Designing a minibinder against an SMI1/KNR4 family protein

The target is an SMI1/KNR4 family protein from Bacillales, and the sequence used may be a single domain of it.

Target sequence: MHQAGMETLLQLQARLINGQLEVQKEKGYVEVESFTFRSGASPEELARLPKDTPKEIVHFLSVHNGARLYFTPDGGGGFELFSIDDILTYLPIWECPPGFIPIGAGPDGEWLVCESISEGDNRIWTGEFLTYEDPDFERLPVSFDKWLDYLIVAQGTMYWDWFR

The binder is a helical miniprotein of 84 residues.

Starting binder sequence: SVRETVESAFREILEVIESGGDLEEAAEALRSALLSVYYEAEASDSEDAEEEVKLAKRAVRTADALRRGGRRGLAYIRRFLERR

Structure prediction before any mutation:
Amino acid sequence: MHQAGMETLLQLQARLINGQLEVQKEKGYVEVESFTFRSGASPEELARLPKDTPKEIVHFLSVHNGARLYFTPDGGGGFELFSIDDILTYLPIWECPPGFIPIGAGPDGEWLVCESISEGDNRIWTGEFLTYEDPDFERLPVSFDKWLDYLIVAQGTMYWDWFR
Amino acid sequence: SVRETVESAFREILEVIESGGDLEEAAEALRSALLSVYYEAEASDSEDAEEEVKLAKRAVRTADALRRGGRRGLAYIRRFLERR
């Protein structure tokens, strides 16, 4: 399978200077934003994932066991992609229903959750919380790889809000 | 109680914010402490364990949102403390 998101991520990484990049924001100003990438997970760590974890996510974790993208200079406002330890920690805490796993969080603490269904396209869901009180989530028309590709093309903007 | 522990922790983080302290460091310490509270509540045999676990989960979720710089985490903390 073609992995455009991973290729786009490699191109982004080549542009970083000390983990930073100048990003043009929607209002036209430029801000320096920070990126960090952990090393890839070992085979033993990958084996801890739920068996139905999407292959795209397993592959990403094999390259980066967690990452931070588009964080502002004061350390906030970005996207965090979970390590395996984070996924396993938050799976019960976010009370993810069967067939879903937590994969990260957005700038205002938005939850990023991925479908984890064998033989499915396993699309991304985003919303404030997976709680008894806030059950609503938006299902995005992208799997993890495309979500990542489009995020980088949009320079860390929540691009899914553009197509409402 | 779990609720009193959560309230105390939330008040401490608000004091750090008001004093101009290192929010990222304080929020991470808060998240770590609340994870411990969650694990203790989950292991509890008390009849209140289910309610305490739910409260601890919500507290961890809130600390996580705050650690990521989100205004939603701060808003939840203020609402939580005002419900007294």
């Amino acid at each position: 399978m073609h992995q455009a998101g991973m290729e786009t991520l490699l191109q982004l990484q080549a542009r970083l200077i000390n983990g930073q990049l100048e990003v043009q924001k929607e209002k036209g100003y430029v801000e320096v934003e920070s990126f960090t990438f952990r090393s890839g997970a070992s085979p033993e760590e990958l084996a801890r994932l739920p068996k139905d974890t999407p292959k795209e996510i397993v592959h990403f974790l094999s390259v980066h066991n967690g990452a931070r993208l588009y964080f502002t200079p004061d350390g906030g406002g970005g996207f965090e992609l979970f390590s395996i330890d984070d996924i396993l920690t938050y799976l019960p805490i976010w009370e993810c229903p069967p067939g879903f796993i937590p994969i990260g969080a957005g700038p205002d603490g938005e939850w990023l959750v991925c479908e984890s269904i064998s033989e499915g396209d396993n699309r991304i869901w985003t919303g404030e919380f997976l709680t008894y009180e806030d059950p609503d989530f938006e299902r995005l028309p992208v799997s993890f790889d495309k979500w990542l590709d489009y995020l980088i093309v949009a320079q860390g903007t929540m691009y899914w809000d553009w197509f409402r | 109680s779990v609720r009193e522990t959560v309230e105390s922790a939330f008040r401490e983080i608000l004091e750090v914010i008001e004093s101009g302290g290192d929010l990222e460091e304080a929020a991470e310490a808060l998240r770590s402490a609340l994870l411990s509270v969650y694990y203790e509540a989950e292991a509890s045999d008390s009849e209140d364990a289910e309610e305490e676990v739910k409260l601890a989960k919500r507290a961890v979720r809130t600390a996580d949102a705050l650690r990521r710089g989100g205004r939603r985490g701060l808003a939840y903390i203020r609402r939580f403390l005002e419900r007294r």

The site combines a helical stretch bearing target Y90, I93 and W94, strands bearing R68, E80 and A105, and loops containing E95, D108 and F129. The binder meets it mainly with helix 3, flanked by helices 2 and 4. All structures and outcomes here are computational predictions, not measurements, and would need confirming by experiment. Each variant is made from, and compared with, the best design so far, called the incumbent. Edits always refer to binder positions.

The first variant, K57R with R61F, is disfavored by the calculation. In the incumbent, both binder residues form salt bridges with target E95, and R61 also hydrogen bonds to the backbone of target I93 and packs against W111 and F129. Arginine keeps the charge at 57, but phenylalanine cannot supply the side-chain polar bonds at 61. That is a plausible cost, though the variant has no reliable pose to check.

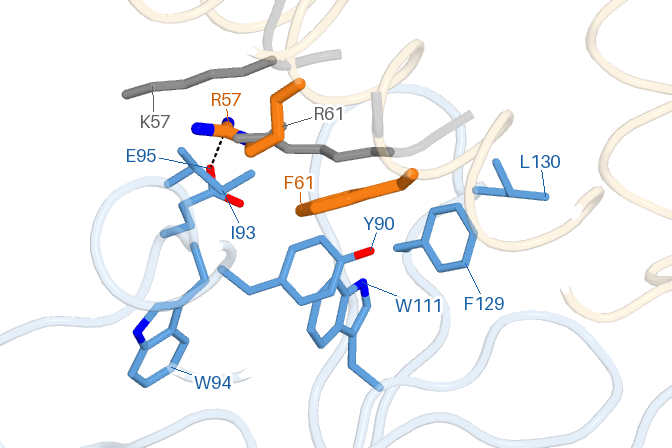
R61F and K57R near target I93, E95, W111 and F129, with old side chains in gray, new ones in orange and target residues in blue. In every panel, a dashed line is a polar contact in that particular model; some don't hold up in repeat predictions, and the text doesn't count them.

R31L, K57H and R71H together are strongly disfavored. Leucine cannot make binder R31's hydrogen bond to target Y90, and histidine, short and mostly neutral, is probably a poor partner for target E95. Binder R71 only grazes target D108. The model cannot place this variant with confidence, so the blame cannot be divided.

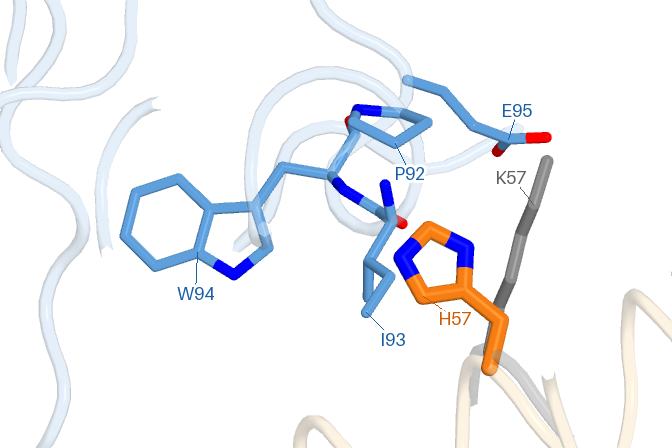
K57H beside target P92, I93, W94 and E95, with the variant laid onto the earlier design's pose.

The calculation strongly disfavors K54F, K57H and A65H. Binder K54 rests against target Y132, while A65 lies just within reach of target G109. The variant again lacks the lysine that pairs with E95, and histidine at 65 may add crowding, but no dependable pose emerges to test either idea.

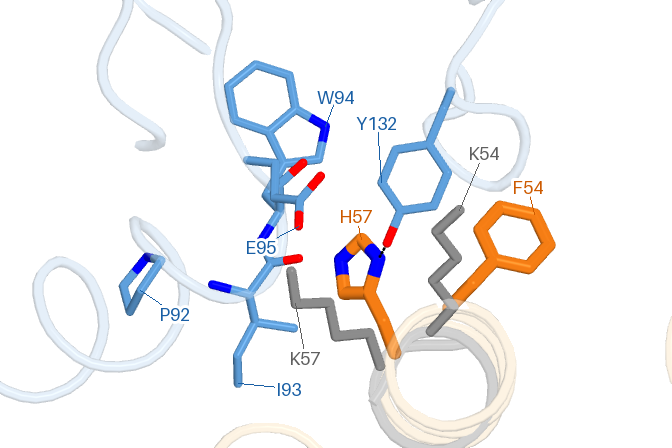
K57H and K54F with target P92, I93, E95 and Y132.

Combining R61V, R68E and Y76M is heavily disfavored. Binder R68 forms a salt bridge with target E80, so glutamate would set like charges together, while valine gives up the bridge from 61 to target E95. Binder Y76 has only marginal contact with target E128. The pose is uncertain, but losing both arginines is the likeliest cause.

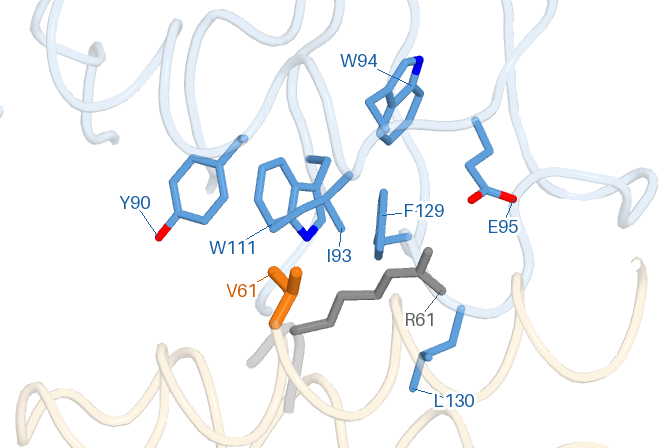
R61V among target I93, E95, W111 and F129.

D64E with R72H is disfavored by the calculation. The longer acid at 64 still packs on target Y90 and hydrogen bonds to it. Binder R72, however, had salt bridges to target E110 and E128, whereas histidine merely brushes D108. Elsewhere, binder R68 gains packing on target F82, and binder E24 loses its bridge to target R68. The contacts point mainly to the loss of a long cation beside acidic residues.

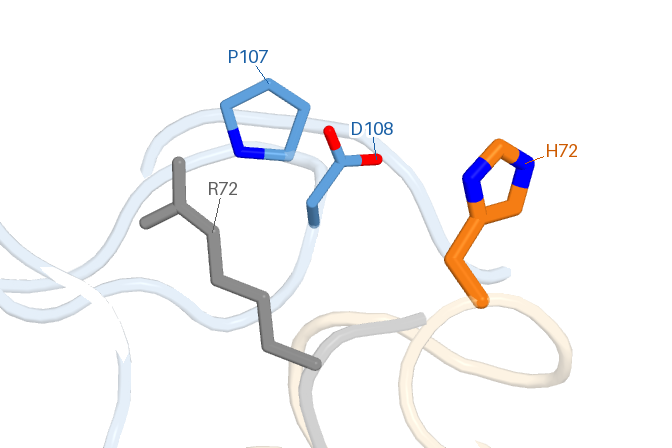
R72H near target P107 and D108, with the old binder laid onto the new pose.

G69F paired with Y76F is strongly disfavored. Binder G69 and Y76 make only glancing contact, with target P107 and E128 respectively. A rigid ring at 69 may fit poorly against the target loop, but there is no trustworthy pose, and the old contacts do not explain so large an effect.

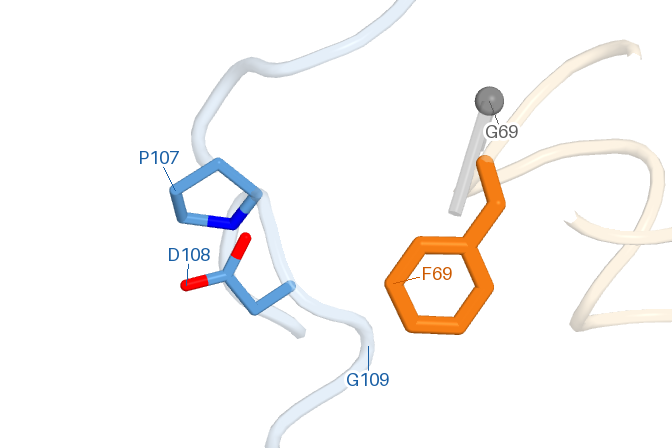
G69F beside target P107, D108 and G109.

A65S with R83E is favored by the calculation and becomes the incumbent. Serine adds a hydroxyl that hydrogen bonds to target E128, while position 83 has no lasting target contact before or after. Binder K57 gains packing on target P92, and binder R72 gains salt bridges to D134 and D136 as it stops packing on D108. Binder E24 loses its bridge to target R68, and binder R68 its backbone bond to target G77. The new polar contacts may outweigh these losses, though neither edit is tested alone.

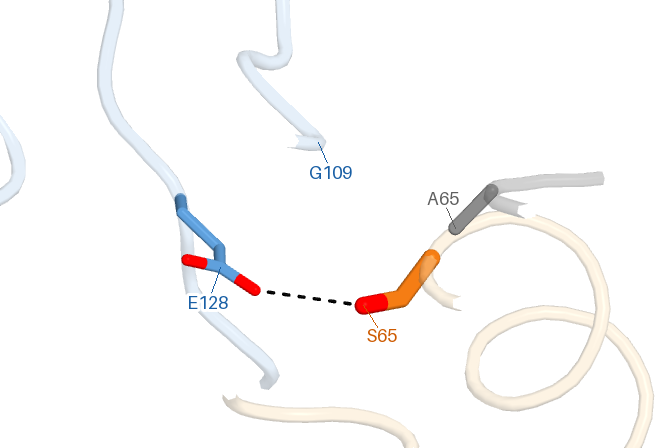
A65S with target G109 and E128.

The calculation strongly disfavors K57L, V60F and R72N. Leucine removes the charge facing target E95, and asparagine cannot replace binder R72's salt bridges to target D134 and D136. Phenylalanine also adds bulk where binder V60 meets target I93. Any of these could matter, and the variant finds no convincing pose.

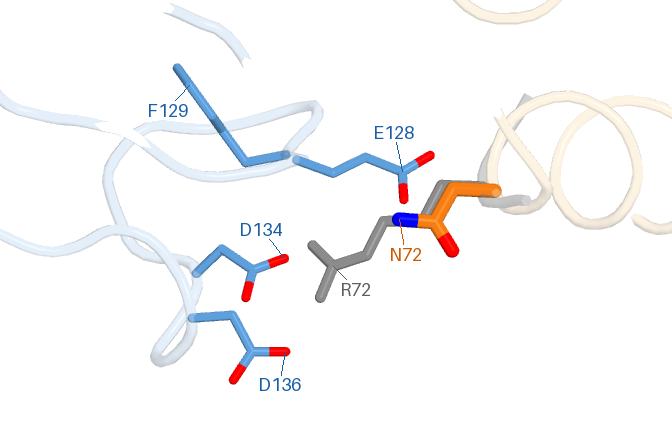
R72N near target E128, F129, D134 and D136, with the variant laid onto the earlier design's pose.

S65A, R68W and G69M together are strongly favored, and this variant becomes the incumbent, keeping R83E and restoring alanine at 65. Binder R68 had bridged to target E80 and packed on A105 and G109. Tryptophan keeps a polar link to E80 through a hydrogen bond, packs against E80, F82, Y90, W94 and A105, and regains the backbone bond to G77. Its broad ring appears well suited to this aromatic patch. Binder M69 packs on target D108 and G109, where glycine had offered almost nothing, while A65 gives up the bond to E128.

The pose also shifts. On helix 2, binder E24 and R31 gain salt bridges to target R68 and D86 respectively, and binder L35 packs on target T89. Binder K57 loses packing on target P92, R61 a bond to the L130 backbone, and R72 packing on E128. W68 looks like the main contributor, but its share cannot be separated from the other edits.

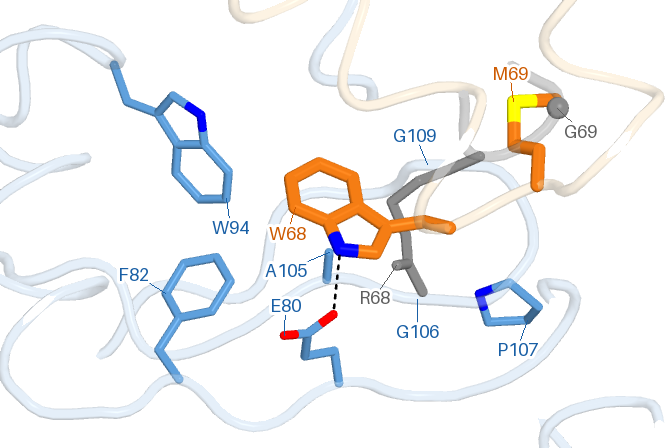
R68W and G69M against target E80, F82, W94, A105 and G109.

L35F, Y39W and R67K are strongly disfavored by the calculation. Binder F35 extends its packing from target T89 to I93, but W39 loses even tyrosine's faint contact with T89. Lysine at 67 loses the salt bridge to target E80 while remaining near the like charge of target R68. The bridges from binder E24 and R31 disappear too, as does W68's hydrogen bond to E80. Extra hydrophobic contact seems a poor exchange for this polar network.

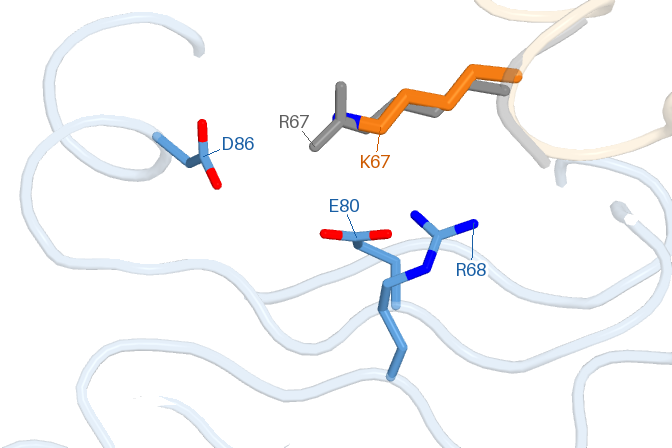
R67K with target R68, E80 and D86.

D22S with Y76H is neither favored nor disfavored, so the incumbent stays. Binder position 22 lies in a loop without steady target contact, and histidine at 76 packs on target L130 as tyrosine does. Binder E24's bridge to target R68 is lost at no evident cost, suggesting that it is dispensable.

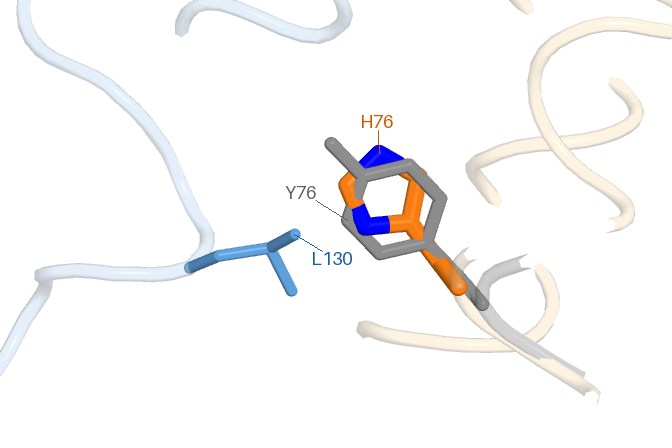
Y76H beside target L130.

The calculation is also indifferent to Y38F with V60I, and neither edit is carried forward. Both binder positions pack on target I93 before and after. This nonpolar contact apparently needs no hydroxyl at 38 and has room for another carbon at 60.

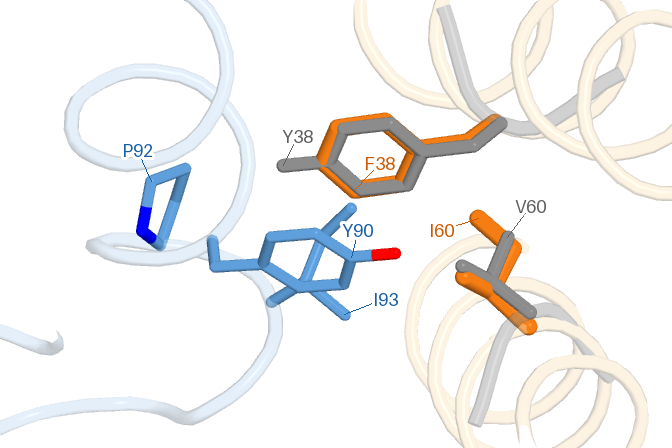
Y38F and V60I with target Y90, P92 and I93.

K57V with W68M is disfavored. Binder V57 still packs on target I93 but loses the salt bridge to E95 and the hydrogen bond to the P92 backbone. Binder M68 keeps the backbone bond to target G77 and packs on F71, F79, E80, A105 and G106. However, it leaves F82, Y90 and W94 and makes no hydrogen bond to E80. A new bond from binder Y39 to target T89 does not appear to make up for losses at both positions.

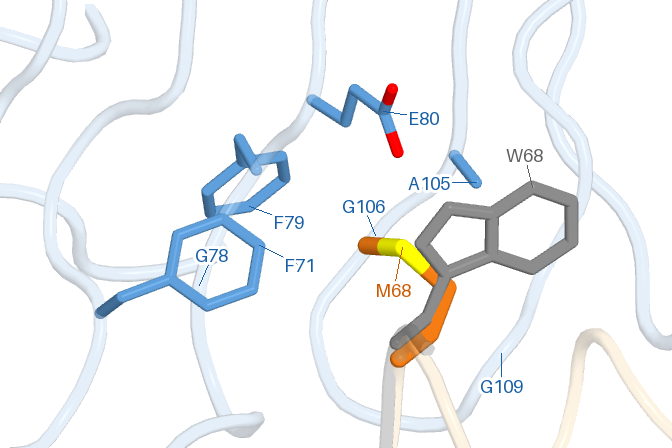
W68M among target F71, F79, E80, A105 and G106.

W68K and R72Y together are heavily disfavored by the calculation. Lysine could pair with target E80 but lacks the ring that covers the aromatic patch. Tyrosine removes the charge of binder R72, which in this incumbent bridges to target D108 and also bonds to the P107 backbone. These costs are inferred, since the variant has no reliable pose.

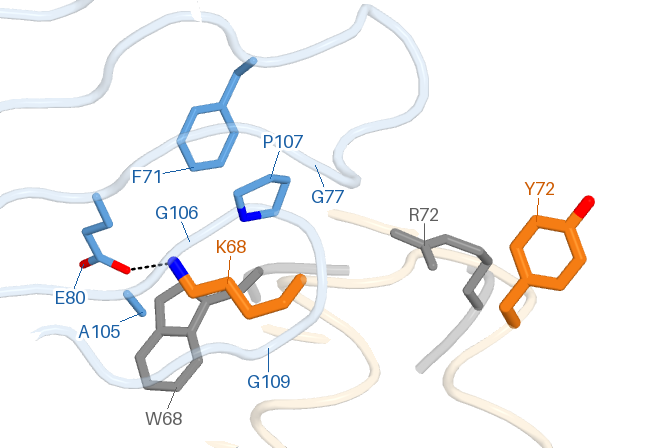
W68K and R72Y near target F71, E80, A105 and P107.

The calculation strongly disfavors R61M, R67E and G70K. Methionine keeps a long side chain at 61 but no charge for target E95, and glutamate at 67 would turn attraction to target E80 into repulsion. Lysine replaces a binder loop glycine lying just against target G75 and G76, where space may be limited. The binder's placement is too uncertain to distinguish these effects.

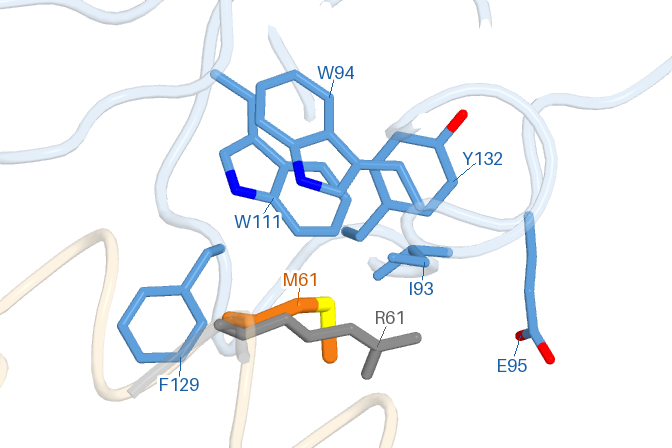
R61M with target I93, E95, W111 and F129.

K57L, R61E and R67K are strongly disfavored as a set. Both binder cations facing target E95 are removed, and one becomes an acid likely to repel it. Lysine at 67 has already failed to hold target E80 in an earlier variant. No credible pose results, consistent with a charge mismatch.

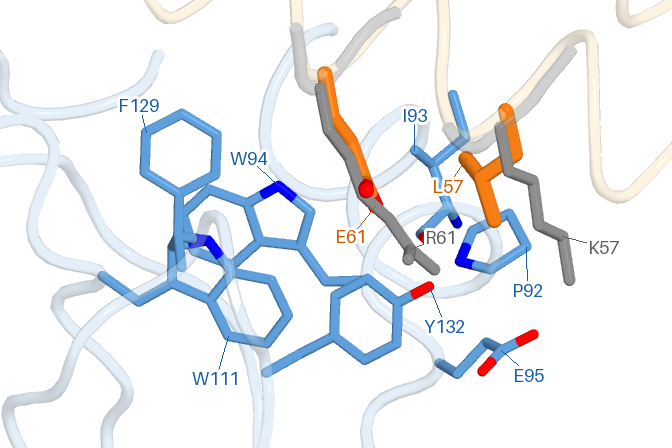
R61E and K57L near target P92, I93 and E95, with the variant laid onto the earlier design's pose.

K57P with Y76I is heavily disfavored by the calculation. Binder P57 has no steady target contact, and proline probably disturbs helix 3 as well as removing the bridge to target E95. The binder adopts a different pose, with I76 leaving target L130 for Y150, V153, Y159 and W162. That packing reflects a changed binding mode and does not show a better fit at the original site.

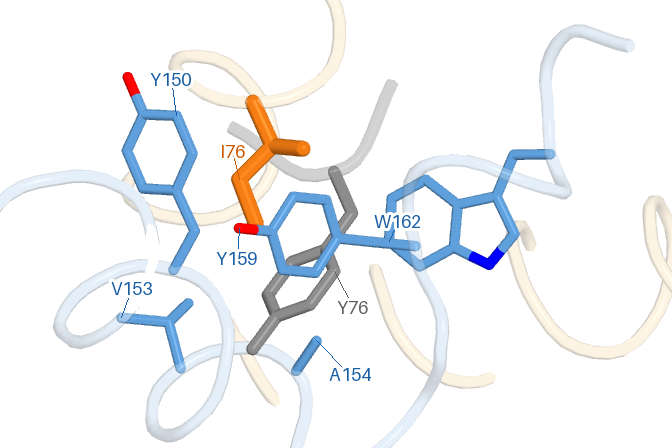
Y76I among target Y150, V153, Y159 and W162, with the old binder laid onto the new pose.

V60W with R61F is strongly disfavored. Both binder positions pack on target I93 in the incumbent, and two large rings may crowd it, while phenylalanine gives up R61's bonds to E95 and the I93 backbone. With no dependable pose, both explanations remain tentative.

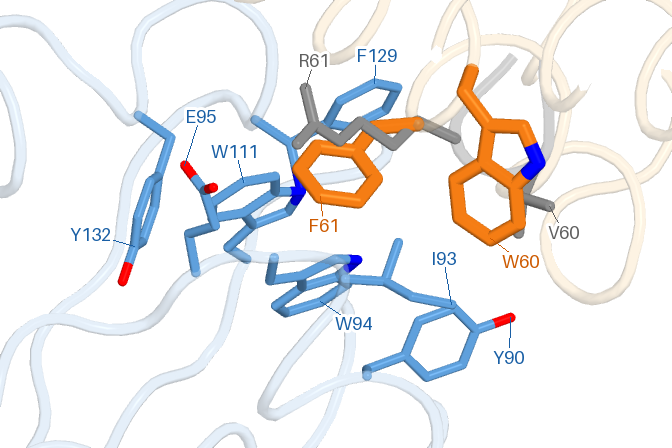
R61F and V60W with target Y90, I93, W94 and E95.

The best design overall comes from the S65A, R68W and G69M variant, and differs from the start by R68W, G69M and R83E. The calculation strongly favors it over the starting binder and predicts its interface with confidence.

Final binder sequence: SVRETVESAFREILEVIESGGDLEEAAEALRSALLSVYYEAEASDSEDAEEEVKLAKRAVRTADALRWMGRRGLAYIRRFLEER

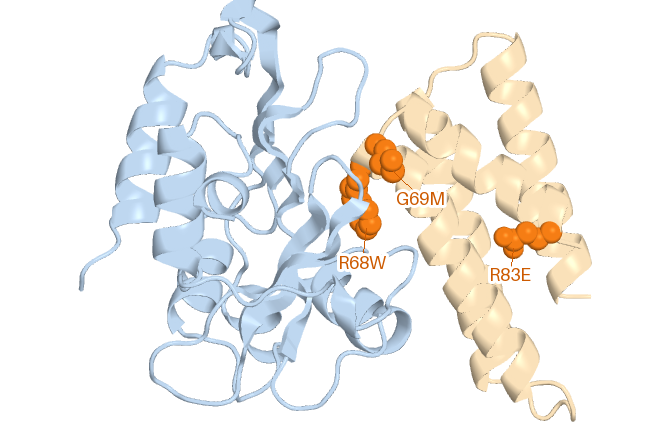
The whole final complex, with the target in pale blue, the binder in pale orange and side chains that differ from the start as orange spheres.

For this target, the predictions favor a nonpolar center bordered by positive charge. Tryptophan at binder 68 covers target F82, Y90, W94 and A105 while bonding to E80, and flexible methionine at 69 lies against D108 and G109. Around target I93, the predictions accept tyrosine or phenylalanine at binder 38 and valine or isoleucine at 60. Binder R31 and D64 hydrogen bond to target Y90, while L35 packs on target T89 and Y76 on L130, where histidine also serves.

At the border, the predictions favor binder K57 and R61 facing target E95, R67 facing E80, and R72 facing the acidic loops, at D108 in the final pose. Every variant that replaces one of these is disfavored, although always alongside other edits. The changes to avoid are therefore removing or reversing these charges, shortening R67 to lysine, placing large rings at 60 or 61, and putting proline in helix 3.